# Designing a minibinder for the Microbacterium abasic site processing protein

The target was the abasic site processing protein from Microbacterium, possibly a single domain of it: MSARPLPAMADKTTWRKPLQSHRAIVLARGFFEWTGERGSKTPWFMSHPDGNPMGFAGLYSWWPDPSRDKDDPERWTLTATIVTSDAVRTLAGIHDRNPVILPEHMWLQWIDPSVLGDQALVDEAVHAGVAEAEQLRIDQVRTFGTKDDGPQLLQPVSG

The starting minibinder was: EIRGIRIYTDAEELVRYFKENYPDKEFELYRIKAGGTDIVFLFPAASKEVREELKKGFKDLNDKNIEIFPNLKPKKK

A model of the two together, with the target as the first chain:
């Protein structure tokens, strides 16, 4: 499987504190979305036209596993999510929410732990992500299962 | 209906990209291998304390299938 589903964007309260200083970029070649009815979904692959890496605005947090003793040093689990926003016009026909995709020049700024993250940083990221998302190449690809992997998954349907 | 984001990534392609395009920048790429699936995170090249915190978290998440690719100007001895 070339992609493990990332957690859905957590609510604002859960991620407010990690936004302050626990940011990461999730890197990828691109991402898939599906359209259509259950049982008859059509997969699409979104990527940069030039093939350069895509970087999603991510957050991470330490979460204590409640099933372990509070004295257990192994109970801490790293969790992560991707900031999402309403779909940009070019992608709205595919899904109503999009990951926030940061332009490459913002990647090091996003992860800089000396920058205190706040709503203004998120708003800037969302605004920058609109232009980035509007430039994406969108390809219909062949149907694949959750266990399928490899570069053939990216092959556009020549239909 | 799919609630998560399904990504495609090639960790070795990403490592090569960063070494070629950011030779003078400090960063770390963390590759998490889970059942043949790669998730790659870009983190800042961090102080030793922050780096150890991140390593611990990835190790716990991924049955120790965590690989780190630091891009520090010449790796210190």
């Amino acid at each position: 499987m070339s992609a493990r589903p990332l957690p859905a964007m957590a609510d604002k309260t859960t991620w407010r504190k990690p936004l302050q200083s626990h940011r990461a970029i999730v890197l990828a070649r691109g991402f898939f979305e599906w359209t259509g009815e259950r049982g008859s979904k059509t997969p699409w692959f979104m990527s940069h036209p030039d093939g350069n890496p895509m970087g999603f605005a991510g957050l991470y947090s330490w979460w204590p596993d409640p099933s372990r003793d509070k004295d257990d040093p192994e109970r801490w689990t790293l969790t992560a999510t991707i900031v999402t926003s309403d779909a940009v016009r070019t992608l709205a026909g595919i899904h109503d929410r999009n990951p926030v995709i940061l332009p490459e020049h913002m990647w090091l700024q996003w992860i800089d732990p000396s920058v205190l993250g706040d709503q203004a940083l998120v708003d800037e990221a969302v605004h920058a992500g609109v232009a980035e998302a509007e430039q994406l190449r969108i390809d219909q690809v062949r149907t694949f299962g959750t266990k399928d992997d490899g570069p053939q998954l990216l092959q556009p349907v020549s239909g | 209906e799919i609630r998560g984001i399904r990504i495609y990534t090639d960790a070795e392609e990403l490592v090569r990209y960063f070494k070629e395009n950011y030779p003078d920048k400090e960063f770390e790429l963390y590759r998490i291998k889970a059942g043949g699936t790669d998730i790659v995170f870009l983190f800042p090249a961090a102080s030793k304390e922050v780096r150890e915190e991140l390593k611990k978290g990835f190790k716990d998440l991924n049955d120790k299938n965590i690989e780190i690719f630091p891009n520090l100007k010449p790796k210190k001895k």

All structures here were computed, and every statement about binding is a prediction drawn from a modeled interface, not a measurement.

1. The first variant made the loop substitutions R3I and R6N in the starting design, which served as the parent. Binder Arg3 had no stable contact, while Arg6 lay against target Phe32 and Trp34 and hydrogen-bonded to the Phe32 and Thr146 backbones. The pair left the predicted hold about as it was, and the parent stayed. Asn6 kept the backbone bond to Phe32 and still touched Trp34, suggesting that arginine's longer reach was dispensable here.

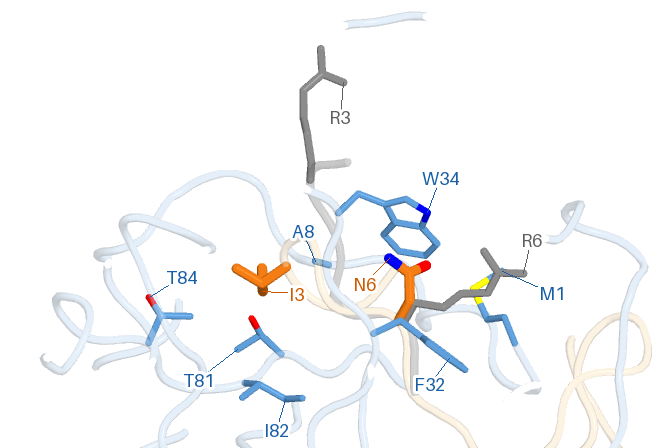
R6N and R3I near target Phe32, Trp34 and Ile82, with old side chains in gray, new ones in orange and target residues in blue. Throughout, dashed lines are the polar contacts of just the one model drawn; a bond that most other predictions lack is treated as absent in the text.

2. Next came L14Y, Y22G and L61N. Binder Leu14, in helix 1, touched target Leu27 and Pro53, Tyr22 hydrogen-bonded to target Glu104, and Leu61 was free. Our model estimated that the substitutions diminished binding, so they were dropped. Tyr14 and Asn61 gained hydrogen bonds to the target backbone, but Gly22 only grazed Glu104. Losing the tyrosine's bond and ring may have outweighed the gains.

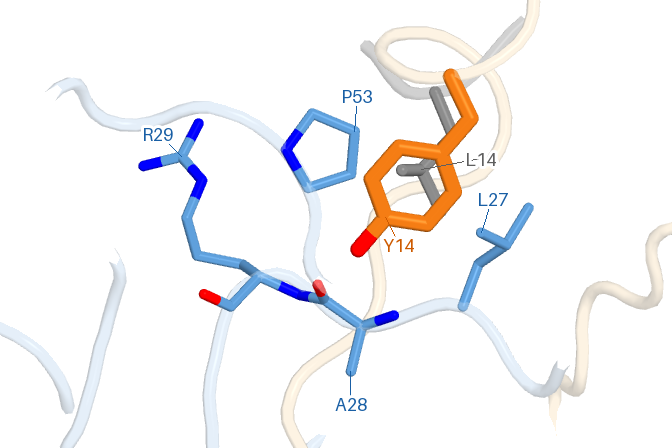
L14Y with target Leu27, Ala28, Arg29 and Pro53.

3. I2L and D60Y changed an unengaged binder loop residue and a helix 2 aspartate that brushed target Glu74 and Trp76. One would expect this variant to bind about as tightly as the parent, which remained. Leu2 reached target Val26 and Ile82, and Tyr60 covered Pro73, Glu74 and Trp76. Contacts with target Leu108 and Pro113 disappeared, perhaps canceling the benefit.

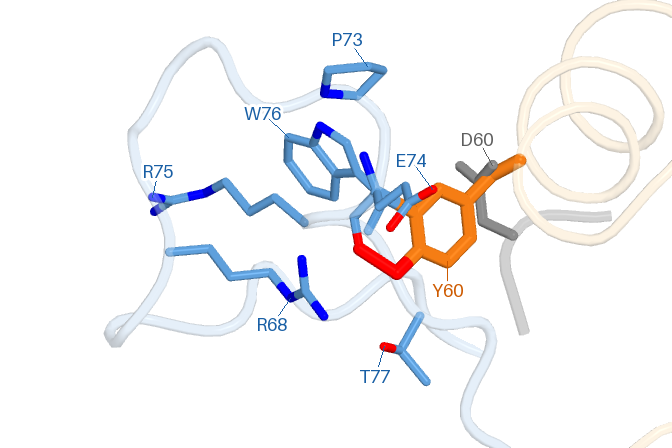
D60Y with target Pro73, Glu74 and Trp76.

4. I7Y and F58T replaced binder Ile7, which rested against target Ala28 and Phe56, and Phe58, which met target Leu78. The pair likely made a looser binder in the model and was discarded. Tyr7 kept the old contacts and added target Phe31, but Thr58 made none. Uncovering hydrophobic Leu78 was a plausible cost, though the bulk of Tyr7 may also have mattered.

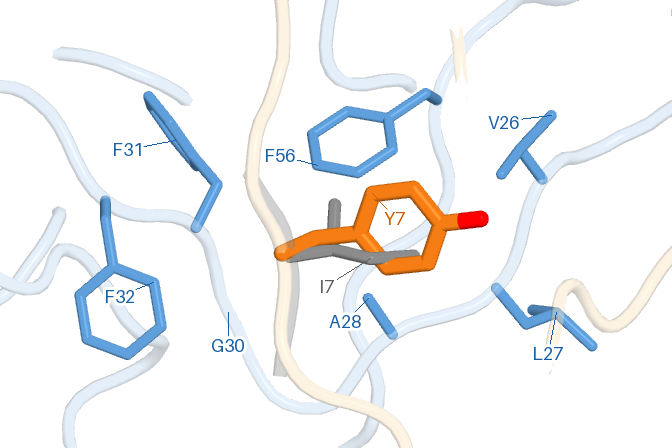
I7Y with target Ala28, Phe31 and Phe56.

5. This variant combined E13R, E53D and L61F. Binder Glu13 formed a salt bridge with target Arg29, Glu53 leaned on target Trp62, and Leu61 had no lasting partner. The predicted grip was essentially unchanged, and the parent was retained. The bridge vanished, Asp53 hardly reached Trp62, and Phe61 found target Leu78. Either the bridge was worth little or the new ring compensated.

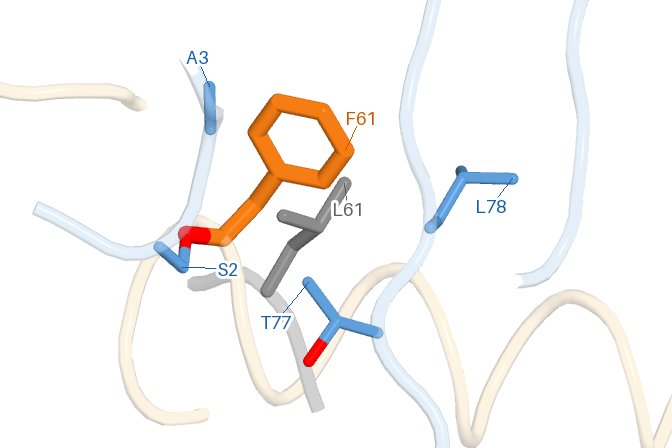
L61F with target Thr77 and Leu78.

6. I5V, Y17P and F43Y were tried together. Binder Ile5 sat among target Phe31, Ile82 and Pro99; Tyr17 touched Asn52 and Pro53 and hydrogen-bonded to Glu104; and Phe43 met Ala24 and Tyr60. Our model estimated a large loss of binding, and the variant was rejected. Val5 no longer reached Ile82, Pro17 kept only Pro53, and Tyr43 moved to target Ile111. Proline, lacking an amide hydrogen, may also have disturbed helix 1.

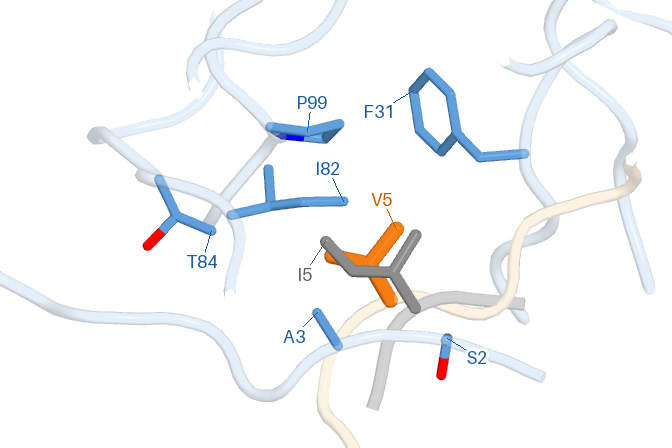
I5V with target Phe31, Ile82 and Pro99.

7. I7E, E53A and K56Q altered binder Ile7, beside target Ala28 and Phe56, along with Glu53, against target Trp62, and the free Lys56. One would expect weaker binding than the parent's, so none was kept. Glu7 lost Phe56, Ala53 lost Trp62, and Gln56 stayed free. A carboxylate probably suited the nonpolar site around position 7 poorly.

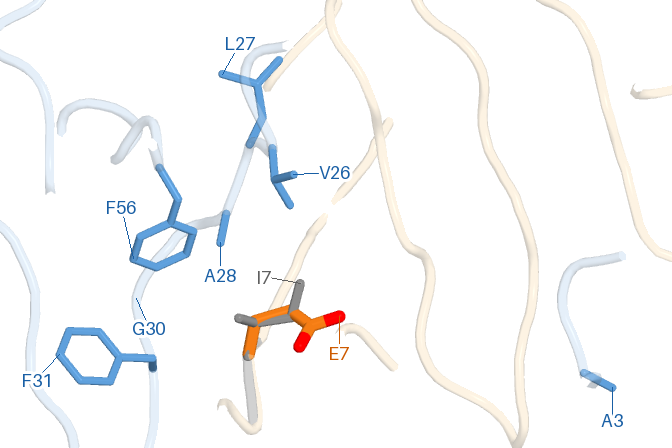
I7E with target Ala28, Phe31 and Phe56.

8. E53R and D60R reversed charges on helix 2, where binder Glu53 touched target Trp62 and Asp60 skimmed target Glu74 and Trp76. The pair likely made a tighter binder by the model's estimate, and the variant became the parent. Arg53 still lay against Trp62, and Arg60 had no stable partner, so the contacts did not explain the gain. Removing negative charge near Glu74 may have helped.

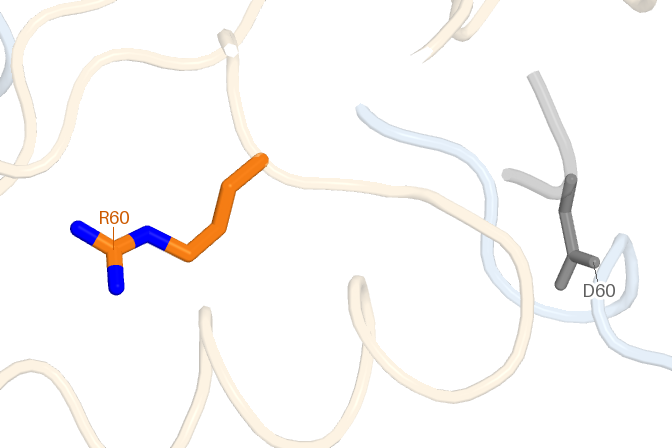
D60R, with the old binder laid onto the new pose and no target residue close enough to draw.

9. Y8F and L14F followed. Binder Tyr8 made backbone hydrogen bonds with target Arg29 and Gly30 and nestled against Phe45, Gly150, Pro151 and Leu154, while Leu14 touched target Leu27 and Pro53. The substitutions left the computed hold much as it was and were not adopted. Phe8 reproduced the tyrosine's contacts, so the hydroxyl appeared unnecessary. Phe14 added target Ala28 and Arg29, while binder Glu13 lost its salt bridge.

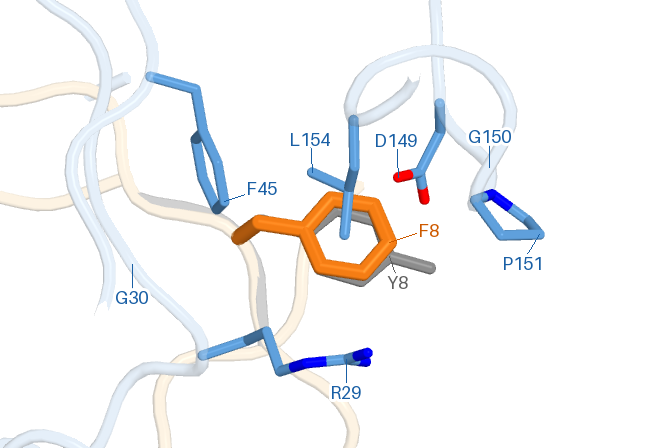
Y8F with target Arg29, Phe45, Pro151 and Leu154.

10. I7T, E13W and N71L replaced the binder's Ile7 at target Ala28 and Phe56, its Glu13 paired with target Arg29, and its uninvolved Asn71. Our model estimated sharply diminished binding, and the parent stood. Thr7 kept the same neighbors, and Trp13 spread over target Arg29, Asn52 and Pro53. Variant 5 had tolerated losing the salt bridge, so threonine's polarity or tryptophan's bulk seemed likelier causes. Binder Arg60 also approached the like-charged target Arg68.

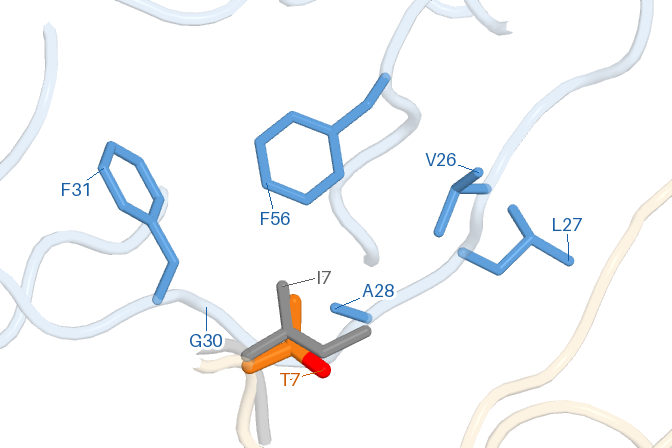
I7T with target Ala28, Phe31 and Phe56.

11. The next variant carried E1M, I7L and V50E. Binder Glu1 was free, Ile7 contacted target Ala28 and Phe56, and Val50 grazed target Tyr60. One would expect it to bind more tightly, and it became the parent. Met1 and Glu50 made no stable contacts, Leu7 kept the isoleucine's partners, and binder Tyr8 gained target Phe32. Leucine may have seated the loop better, although its effect was not isolated.

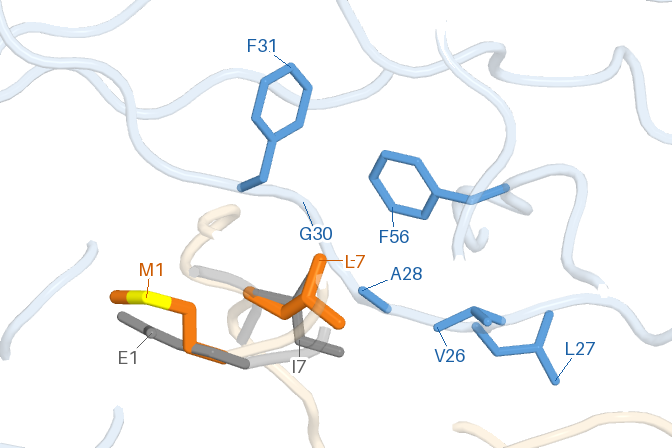
I7L and E1M, with target Ala28, Phe31 and Phe56.

12. T9M and R53H changed binder Thr9, which lightly touched target Leu27, Ala28 and Arg29, and Arg53, which lay on target Trp62. The model pointed to a looser binder, so both were set aside. Met9 pressed against Ala28 and Arg29, but His53 lost Trp62. Binder Arg3 and Tyr8 also lost contacts, hinting that methionine had nudged the loop.

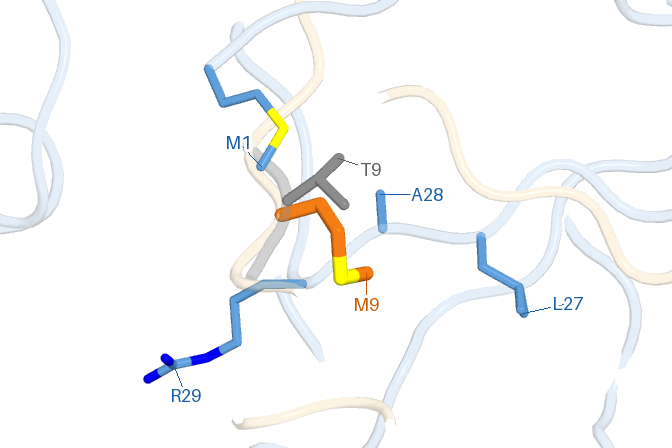
T9M with target Leu27, Ala28 and Arg29.

13. L7R and L29A replaced binder Leu7, against target Ala28 and Phe56, and Leu29, a strand 1 residue just brushing target Leu27. They left the predicted hold far looser and were discarded. Neither new residue engaged the target, the binder changed position, and its Ile2 lost target Ala80, Thr81 and Ile82. As in variant 7, a charge at position 7 probably clashed with the nonpolar surroundings.

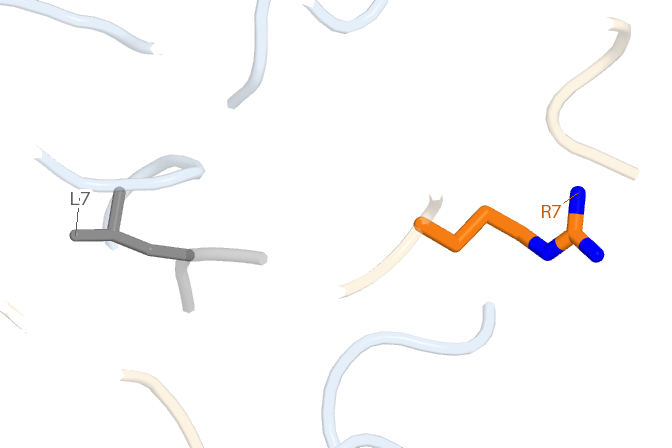
L7R, with the old binder laid onto the new pose and no target residue near enough to show.

14. R6H and V40N came next. Binder Arg6 lay along target Phe32 and Trp34 and bonded to the Phe32 and Asp148 backbones; Val40, in strand 2, touched target Leu27 and paired with its backbone. Our model estimated reduced binding, and the parent was kept. His6 lost the Asp148 bond, Asn40 retained Leu27, and the binder moved. Since variant 1 had tolerated a shorter residue 6, polar Asn40 beside a leucine was the stronger suspect.

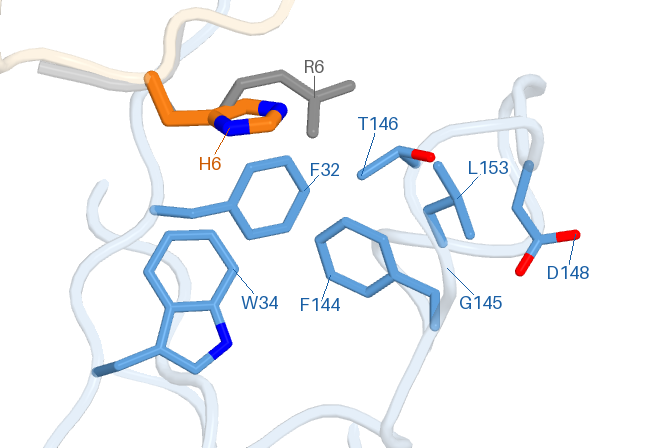
R6H with target Phe32, Trp34 and Asp148.

15. T37K, F69Y and L72F involved binder Thr37, at the fringe of target Asp149, and two residues with no stable target contact. One would expect binding about as tight as before, and the parent remained. Lys37 bonded to the target Thr146 backbone, while Tyr69 and Phe72 stayed unengaged. Binder Arg3 lost its bond to target Ile82, possibly an even trade.

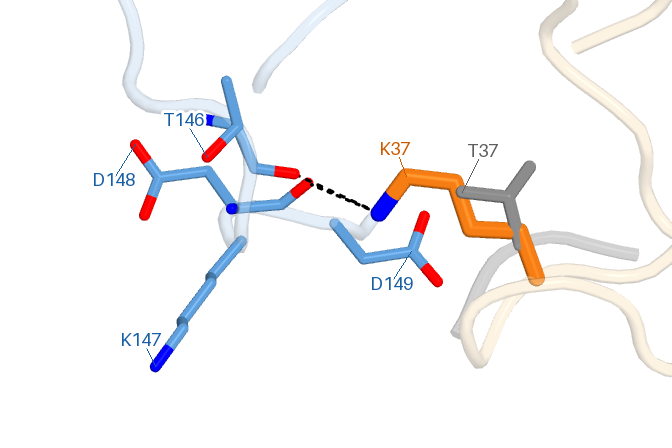
T37K with target Thr146, Asp148 and Asp149.

16. L42K and L54K introduced lysines. Binder Leu42 paired with the target Ile25 backbone and sat among Ile25, Leu27, Trp107 and Ile111, whereas Leu54 only grazed target Trp62. The pair likely made a looser binder in the model and was dropped. Lys42 lost the backbone bond and scarcely reached Ile111, Lys54 touched nothing, and the binder was displaced. The hydrophobic pocket probably could not accommodate a charge.

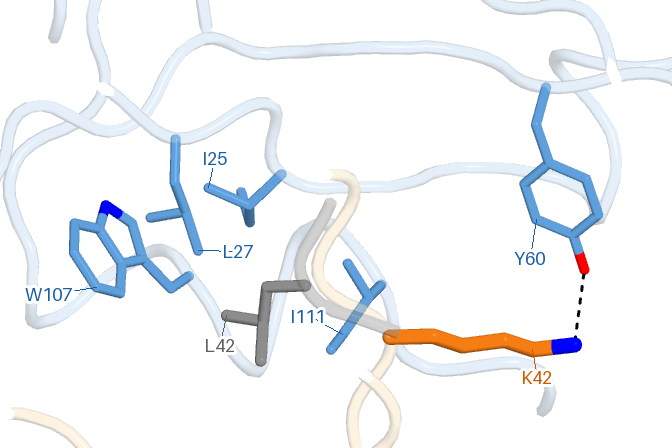
L42K with target Ile25, Leu27, Trp107 and Ile111.

17. F43Y and G57A modified binder Phe43, against target Ala24 and Tyr60, and Gly57, which skimmed target Trp62. They left the predicted hold looser and were not carried forward. Tyr43 kept its partners and Ala57 met Trp62, but binder Leu42 lost target Leu27 and binder Arg60 lost a salt bridge it had by then formed with target Glu74. Either added group may have crowded the interface.

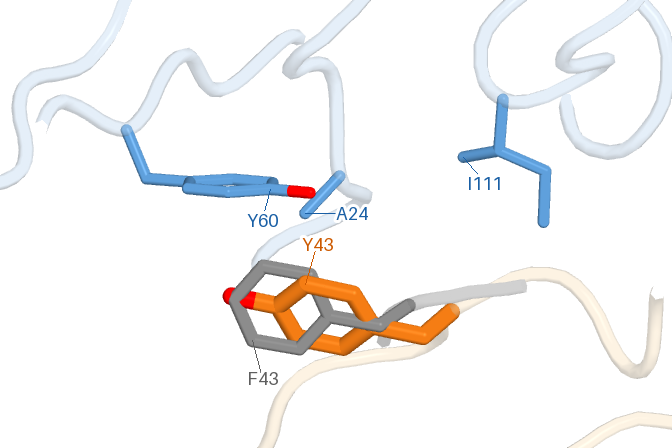
F43Y with target Ala24, Tyr60 and Ile111.

18. F27Y and L54I altered binder residues in slight contact with target Leu108 and Trp62, respectively. Our model estimated that they boosted binding, and the variant became the parent. Tyr27 had no stable contact, and Ile54 brushed target Trp62 and Leu78. Binder Gly57 gained a backbone hydrogen bond with Leu78, so helix 2 may have settled more favorably. The gain came despite losing the salt bridge from binder Glu13.

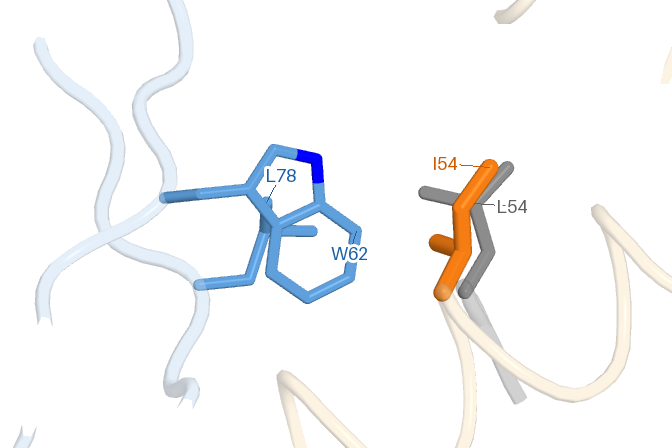
L54I with target Trp62 and Leu78.

19. E26K and G57H replaced the binder's free Glu26 and its Gly57, now bonded to the target Leu78 backbone. One would expect this variant to bind more weakly, and it was rejected. Lys26 stayed free, while His57 touched target Trp62, Thr77 and Leu78 and still bonded to the Leu78 backbone. The contacts did not explain the loss, though variant 17 also suggested little room at position 57.

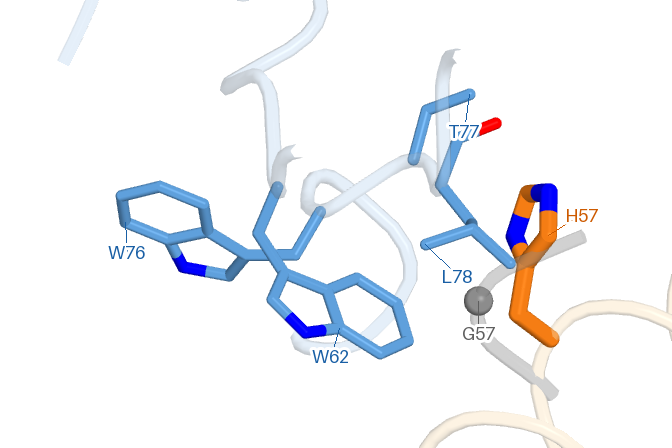
G57H with target Trp62, Thr77 and Leu78.

The best design was variant 18, which carried E1M, I7L, F27Y, V50E, E53R, L54I and D60R. It had a confidently modeled interface and was predicted to bind far better than the start: MIRGIRLYTDAEELVRYFKENYPDKEYELYRIKAGGTDIVFLFPAASKEERERIKKGFKRLNDKNIEIFPNLKPKKK

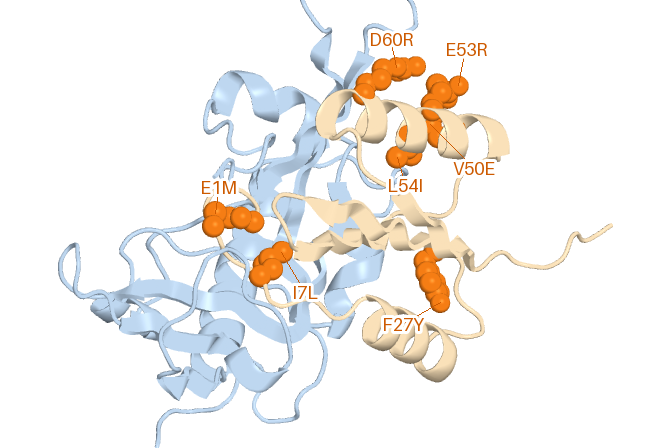
The final complex, with the target in pale blue, the binder in pale orange and side chains that differ from the start as orange spheres.

The predictions favored a binder that joined backbone hydrogen bonds to hydrophobic packing. Binder residues 6 and 8 paired with target Phe32, Arg29 and Gly30, and residues 40 and 42 with target Leu27 and Ile25. Around these, the preferred binder side chains were Ile5 at target Phe31, Leu7 at Ala28 and Phe56, an aromatic ring at position 8, a nonpolar Val40, Leu42 in the Trp107 pocket, and Phe43 at Ala24 and Tyr60. Binder Tyr17 and Tyr22 held target Glu104. In helix 2, the model favored Gly57 and Phe58 at target Leu78, with arginines at positions 53 and 60, near target Trp62 and Glu74.

The predictions argued against charged or polar residues at binder positions 7, 40 and 42, proline in helix 1, stripping the rings from positions 22 and 58, tyrosine at 43, and any side chain tried at 57. Because substitutions always came in groups, these preferences remained inferences, and extra contacts alone were a poor guide to predicted binding.